The surface covered by this binder ran along the exposed edge of a β-strand, with a tyrosine-bearing loop on one side and a helix on the other. It belonged to a COQ10 START domain-containing protein, annotated as coenzyme Q-binding, from an unclassified Candidatus Omnitrophota bacterium. Every structure and binding effect you will meet here was computed, and none was measured.

The target sequence was: MAFFGKKKSAQPAAPKIKEKIIHHFVFLEMPIELVAAAVMPWGEAPWWPTKGCSIKYVRKTPGDLQVGTKFRQKILRLLAPSWDIEVAQFIPERQLQFKFLNGPLKGYEDIKLEWRYNGTRVDYELHYQPRGLLNMIIWPILGQKNYDNSIKVVFAAFKEHIAKIYKEQQEKTF

The starting design, a 63-residue minibinder, was: MRLTRDEVLRLLAREVRNLDGKPVFFEYVAADGTVYHYLADPNDRVVVLSEEEYEELIRRRRR

The predicted pose of the binder on its target:
Amino acid sequence: MAFFGKKKSAQPAAPKIKEKIIHHFVFLEMPIELVAAAVMPWGEAPWWPTKGCSIKYVRKTPGDLQVGTKFRQKILRLLAPSWDIEVAQFIPERQLQFKFLNGPLKGYEDIKLEWRYNGTRVDYELHYQPRGLLNMIIWPILGQKNYDNSIKVVFAAFKEHIAKIYKEQQEKTF
Amino acid sequence: MRLTRDEVLRLLAREVRNLDGKPVFFEYVAADGTVYHYLADPNDRVVVLSEEEYEELIRRRRR
């Protein structure tokens, strides 16, 4: 096959960067309404950890949370990047999804709640791939562990908060 | 049908998706606030971790 310029049908498909998924799964023997009230203000809630977590969400769009609400996501480390995210899906008590608009990653964070059996199932999924060749090298080395550790700290703080609130509600019904 | 906690744990472990082929680490928070930790692999095997095993795993992953 002869070449006729730079973009031919024989051109190899662009390298397929495998999407990575980080999944946190928590089941709580608690009402979905209570769990949702804690989860839906993700990044803004008073329980959001200040120690051991480098991830910060700064609201850019005022008002009630809805599709199109924008945040600045910051990594609280020296010389670390920040970037814009946007609510891509919002179903009260069921789903909150943020998509990355720019920054070192392409993808989205997806938080789903579901009533199952005798409690609430919470699924956090980060679907991502590095944005560009530089971040294909840098993110696995410098970013990934820090981000994953921060999310684990967030879920630890969440579990402590929700257990405390639920215990207080049960004690008040006496 | 009323399920025991162990039955719920096994059913939940079967529902966990493992998109990277790696074991999925997750937790069960009981109504009394007790937290159970377990590790589910992509072959639907569930390893229930004691608190000591979980704390050791978390310590090793931090280092």

The binder's first strand paired with target F25, F27 and E29 through backbone hydrogen bonds, while its first helix lay against target F27 and Y117. Each trial began from the working design, the best one up to that point.

In the first trial, once F25→L was made, the predicted interaction was strengthened. The binder's phenylalanine had only grazed target F25, and the leucine made no lasting contact, so the interface offered no clear explanation. We carried L25 forward.

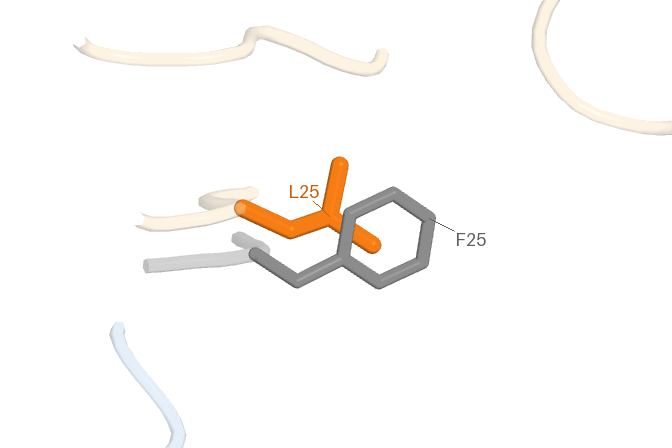
F25→L is shown with the old side chain in gray and the new in orange; target residues, blue in these close-ups, are too distant to appear. Throughout, dashed lines are the polar contacts of just the one model drawn; a bond that most other predictions lack is treated as absent in the text.

The effect of V8→N/E15→Q/F26→W on predicted binding was severely detrimental, leaving no reliable pose. V8 had rested on target F27 and Y117, and F26 on target F25. E15 had formed salt bridges with target R116 and R121, which neutral glutamine could not supply. Any of the three changes could have been responsible.

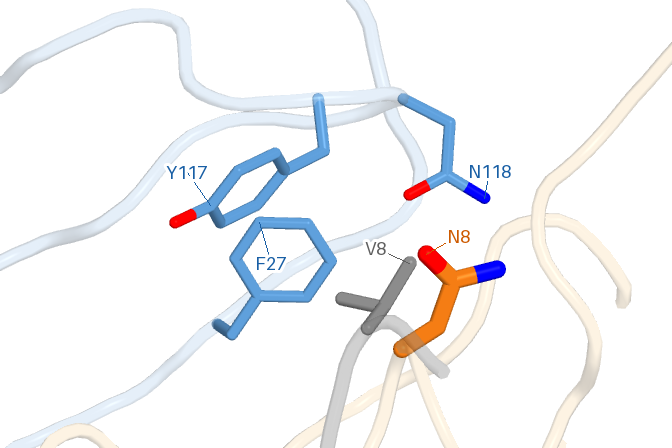
V8→N is overlaid on the earlier pose, beside target F27, Y117 and N118.

Next, R2→E/D6→E/V8→R made the binder a better partner in the prediction. Neither glutamate held a target contact. R8 kept valine's packing on target F27 and Y117, and added a salt bridge to target E29 and a hydrogen bond to the Y117 backbone. Binder E27 also gained a hydrogen bond to target H24. Arginine, with its long aliphatic stem and charged tip, was the likeliest contributor, though it was not tested alone. All three changes joined the working design.

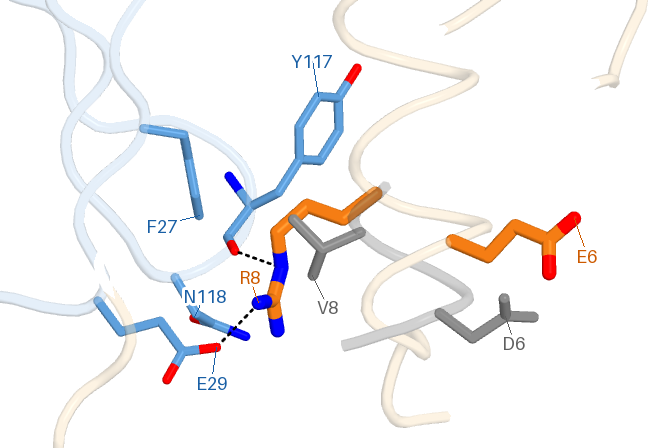
V8→R and D6→E are shown with target F27, E29, Y117 and N118.

With E15→N/E27→K/R62→K, the modelled interaction was badly undermined, and the binder could not be placed with confidence. E15 had paired with the target's two arginines, E27 with target K159, and R62 had lain against target D148. Removing both acids, and putting a positive charge where one had faced lysine, plausibly spoiled the charge match.

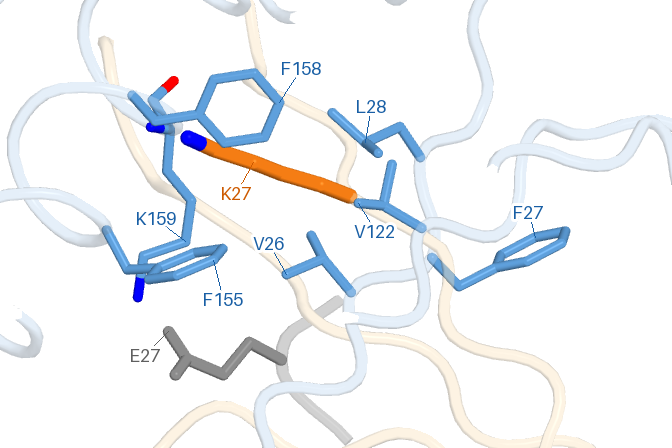
E27→K is overlaid on the earlier pose, near target V26, F155 and K159.

R61→Y alone had a strongly detrimental effect on computed binding. Neither side chain, in the binder's second helix, kept contact with the target. The hydrogen bond from binder E27 to target H24 disappeared, but the contacts did little to explain so large a drop.

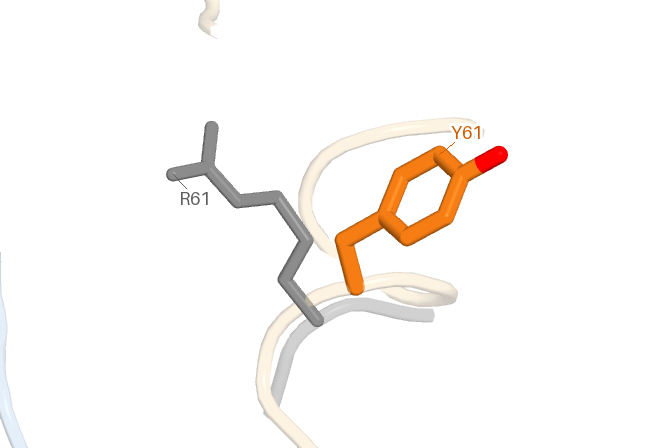
R61→Y is shown, with no target residue near enough to draw.

L3→P made the binder bind worse, according to the prediction. Proline still touched target Y117, as leucine had. Elsewhere, binder F26 picked up target F27, while the bond to target H24 was lost. Proline's rigid backbone may have shifted the loop leading into the first helix.

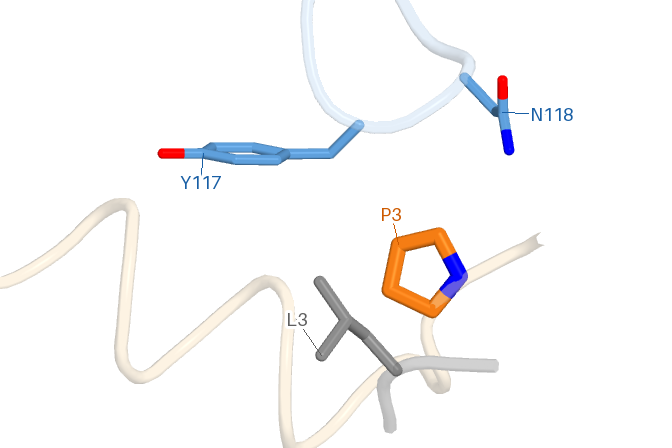
L3→P is shown beside target Y117 and N118.

Once L25→M/Y28→R was introduced, the predicted interaction weakened sharply. M25 held no target contact. R28 kept tyrosine's packing on target F27 and E29, and even turned the hydrogen bond with E29 into a salt bridge. But binder R8 came off target F27, and binder E27 lost both its bond to target H24 and its backbone pairing with target F25. The new ion pair apparently could not make up for a loosened strand.

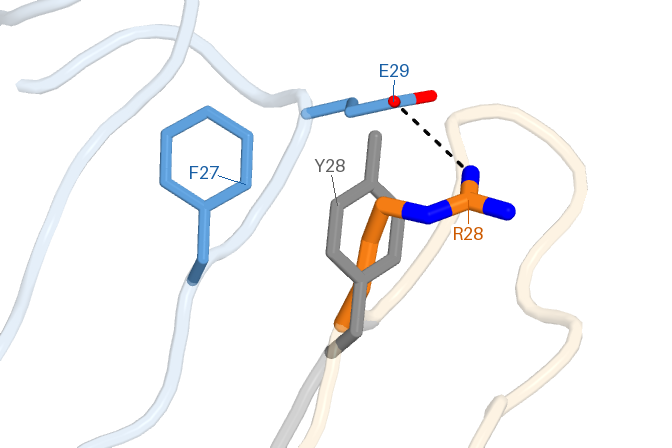
Y28→R is shown with target F27 and E29.

The computed effect of R8→V/E27→Y/E53→D was very unfavorable. Valine retained the packing at position 8 but gave up the polar bonds to target E29 and Y117. Y27 preserved the strand pairing and reached target F155, at the cost of the salt bridge to target K159 and the bond to H24. Position 53 stayed out of contact. New links to target E125 and Q170 did not rescue the design, suggesting that the lost polar contacts mattered more.

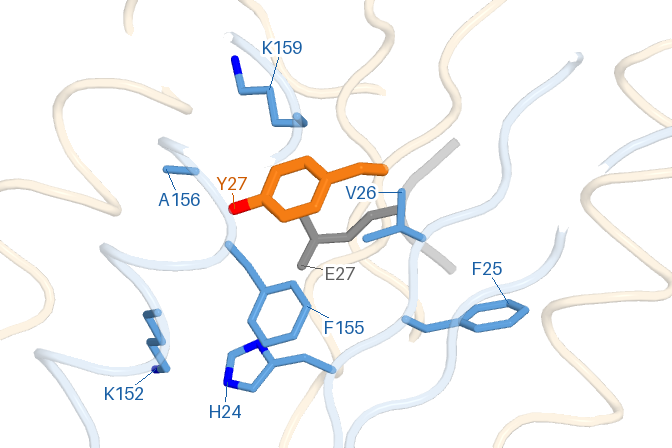
E27→Y is shown among target H24, V26, F155 and K159.

R5→Y/L12→H/L19→A was predicted to make a far poorer binder, with no trustworthy pose. R5 had only brushed target E29, and L19 target H23 and F25, whereas L12 had sat against target F27 and Y117. A polar histidine may have suited that aromatic patch poorly, although its effect could not be separated from the others.

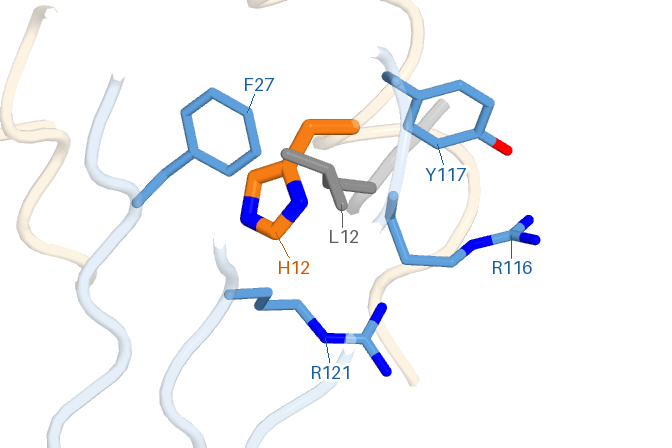
L12→H is overlaid on the earlier pose, near target F27, R116, Y117 and R121.

After L11→F/L25→Y, the modelled interaction was weaker. F11 leaned on target Y117 just as leucine had, and Y25 still only skimmed target F25. The larger rings bought no new partners, and binder E27 again lost its bond to target H24.

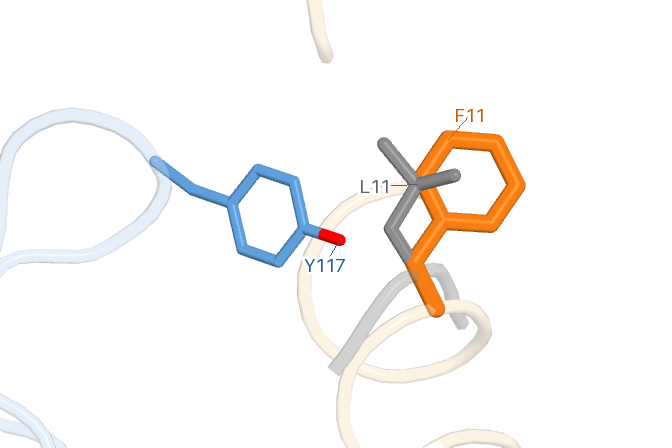
L11→F is shown against target Y117.

The effect of E15→S/R61→Q on expected binding was heavily detrimental, and no dependable pose emerged. Serine was too short, and lacked the charge, to reproduce E15's links to target R116, R121 and Y117. Every replacement of E15 so far had ended this way, but always alongside other changes, and position 61 had already proved sensitive without touching the target.

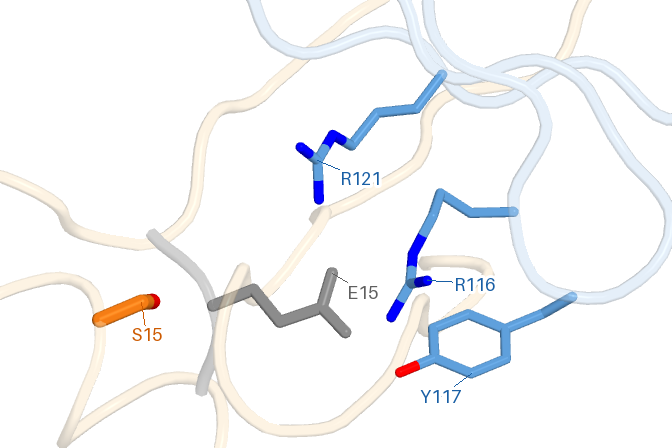
E15→S is overlaid on the earlier pose, facing target R116, Y117 and R121.

F26→Y/V29→R made predicted binding much worse, again leaving the placement uncertain. F26 had packed against target F25. V29 had paired with the target strand while tucking its side chain against target L28, M30 and K159. A long, positive arginine may have fitted badly in that snug spot beside a lysine, though the tyrosine could also have contributed.

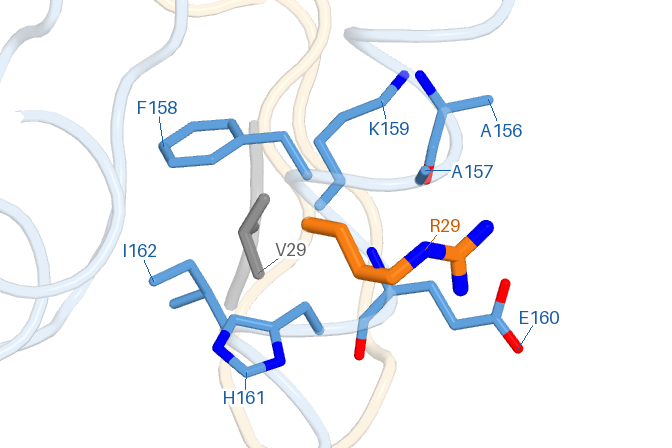
V29→R is overlaid on the earlier pose, near target F158, K159 and I162.

Once V16→S/V35→I was made, the computed interaction grew stronger. In the loop after the binder's first helix, S16 traded valine's packing on target F25 for a hydrogen bond to target R121, and the backbone of binder L12 bonded to that arginine too. On the second strand, the slightly larger I35 kept target K159 and also reached E160. Either change could have helped, and both entered the working design.

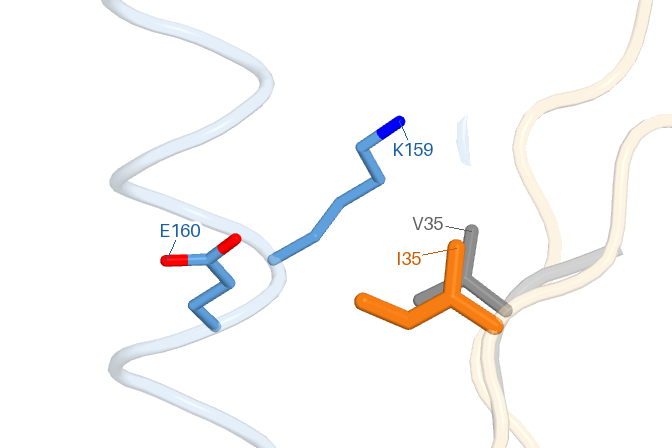
V35→I is shown with target K159 and E160.

The predicted effect of L9→V/R45→N/R62→G was unfavorable. Positions 9 and 45 had no steady target partner before or after. G62 lost the backbone hydrogen bond that R62 had made with target K20, and binder L12 lost its bond to target R121. Glycine may have frayed the end of the helix.

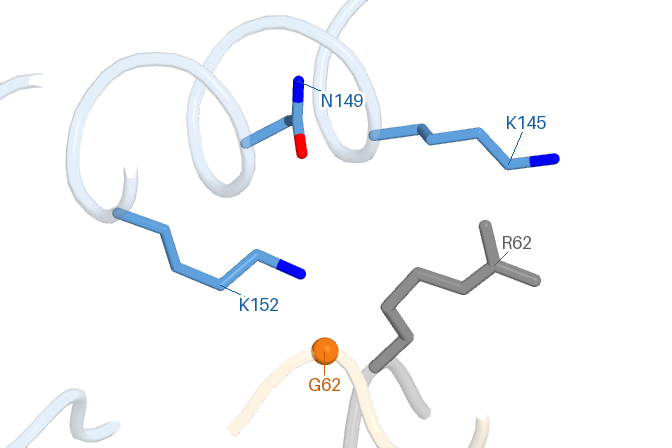
R62→G is shown near target K145, N149 and K152.

R5→N/A31→Q/R62→K yielded a weaker binder in the model. R5 had by now formed a salt bridge with target E29, which asparagine scarcely reached. Q31 kept the backbone bond to E29 and added packing on target Y166. K62 exchanged the bond to target K20 for one to N149, but brought its positive charge near target K152. The lost ion pair and that repulsion may have outweighed the gains.

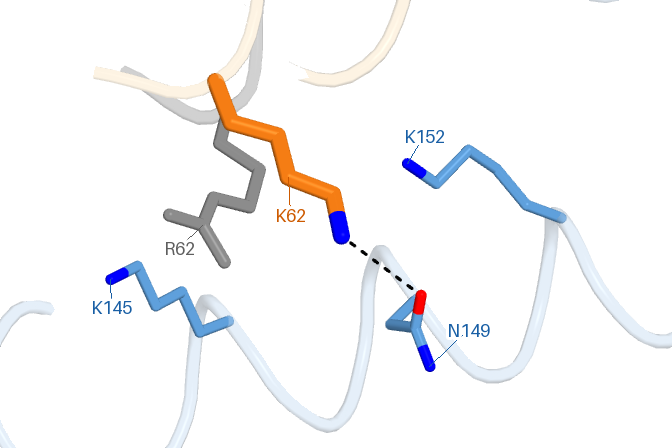
R62→K is shown with target K145, N149 and K152.

With G33→Y/Y54→W, the predicted interaction was greatly undermined, and no convincing pose remained. G33 had just touched target A163, and Y54 target K159. Both changes added bulk facing the target helix, so crowding was a possible cause, as was the loss of glycine's backbone freedom.

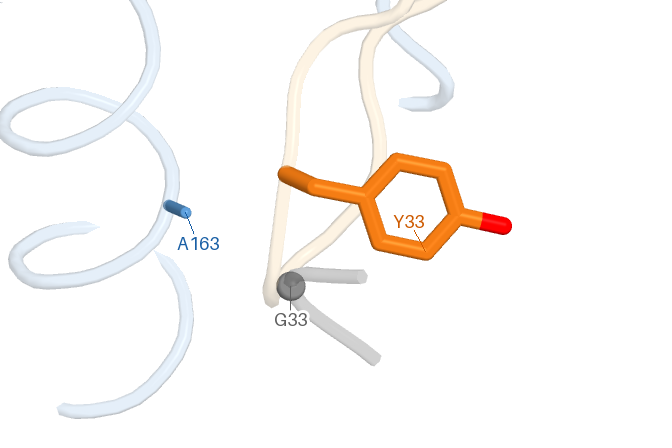
G33→Y is overlaid on the earlier pose, next to target A163.

The effect of R8→A/L11→T/E55→W on computed binding was strongly negative. A8 still touched target Y117 but lost the packing on target F27 and both polar bonds. T11 stayed on Y117, and W55 replaced a salt bridge to target K152 with packing alone. As in the earlier return to valine, giving up R8 coincided with a large loss, but here too a second salt bridge went with it.

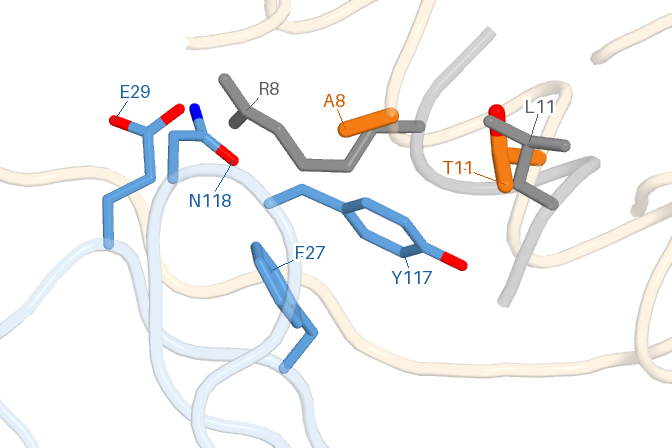
R8→A and L11→T are shown with target F27, E29, Y117 and N118.

The best design overall therefore carried R2→E/D6→E/V8→R/V16→S/F25→L/V35→I. It was predicted to bind far better than the start, with a confidently modelled interface.

Its sequence was: MELTREERLRLLARESRNLDGKPVLFEYVAADGTIYHYLADPNDRVVVLSEEEYEELIRRRRR

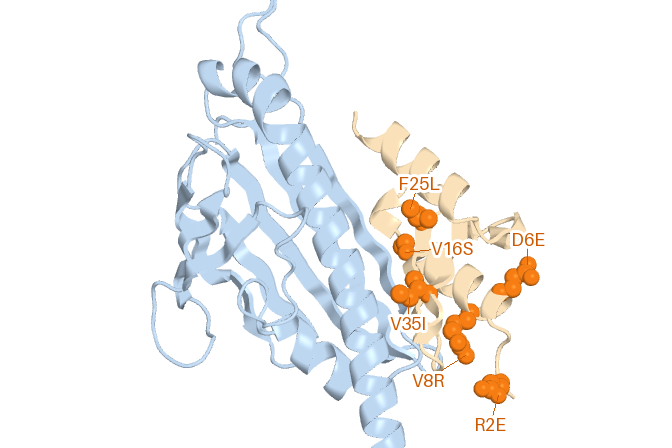
The final complex shows the target in pale blue and the binder in pale orange, with changed side chains as orange spheres.

So what did this target want? The predictions favored a binder strand paired with target F25, F27 and E29, with aromatics at binder positions 26 and 28 and a compact valine at 29. They favored leucines at binder positions 3, 11 and 12 around target Y117, and arginine at 8 to cover target F27 while reaching E29, which binder R5 also engaged. Acids at binder positions 15, 27 and 55 matched target R116 and R121, K159, and K152, respectively. The best design also had serine at 16 for target R121, isoleucine at 35 against the target helix, and leucine at 25.

The predictions disfavored designs that removed those charge pairs, loosened the strand pairing, or put bulky residues at binder positions 29 and 33, though most of that evidence came from combined changes. Tested alone, proline at 3 and tyrosine at 61 both lowered predicted binding, the latter without touching the target at all.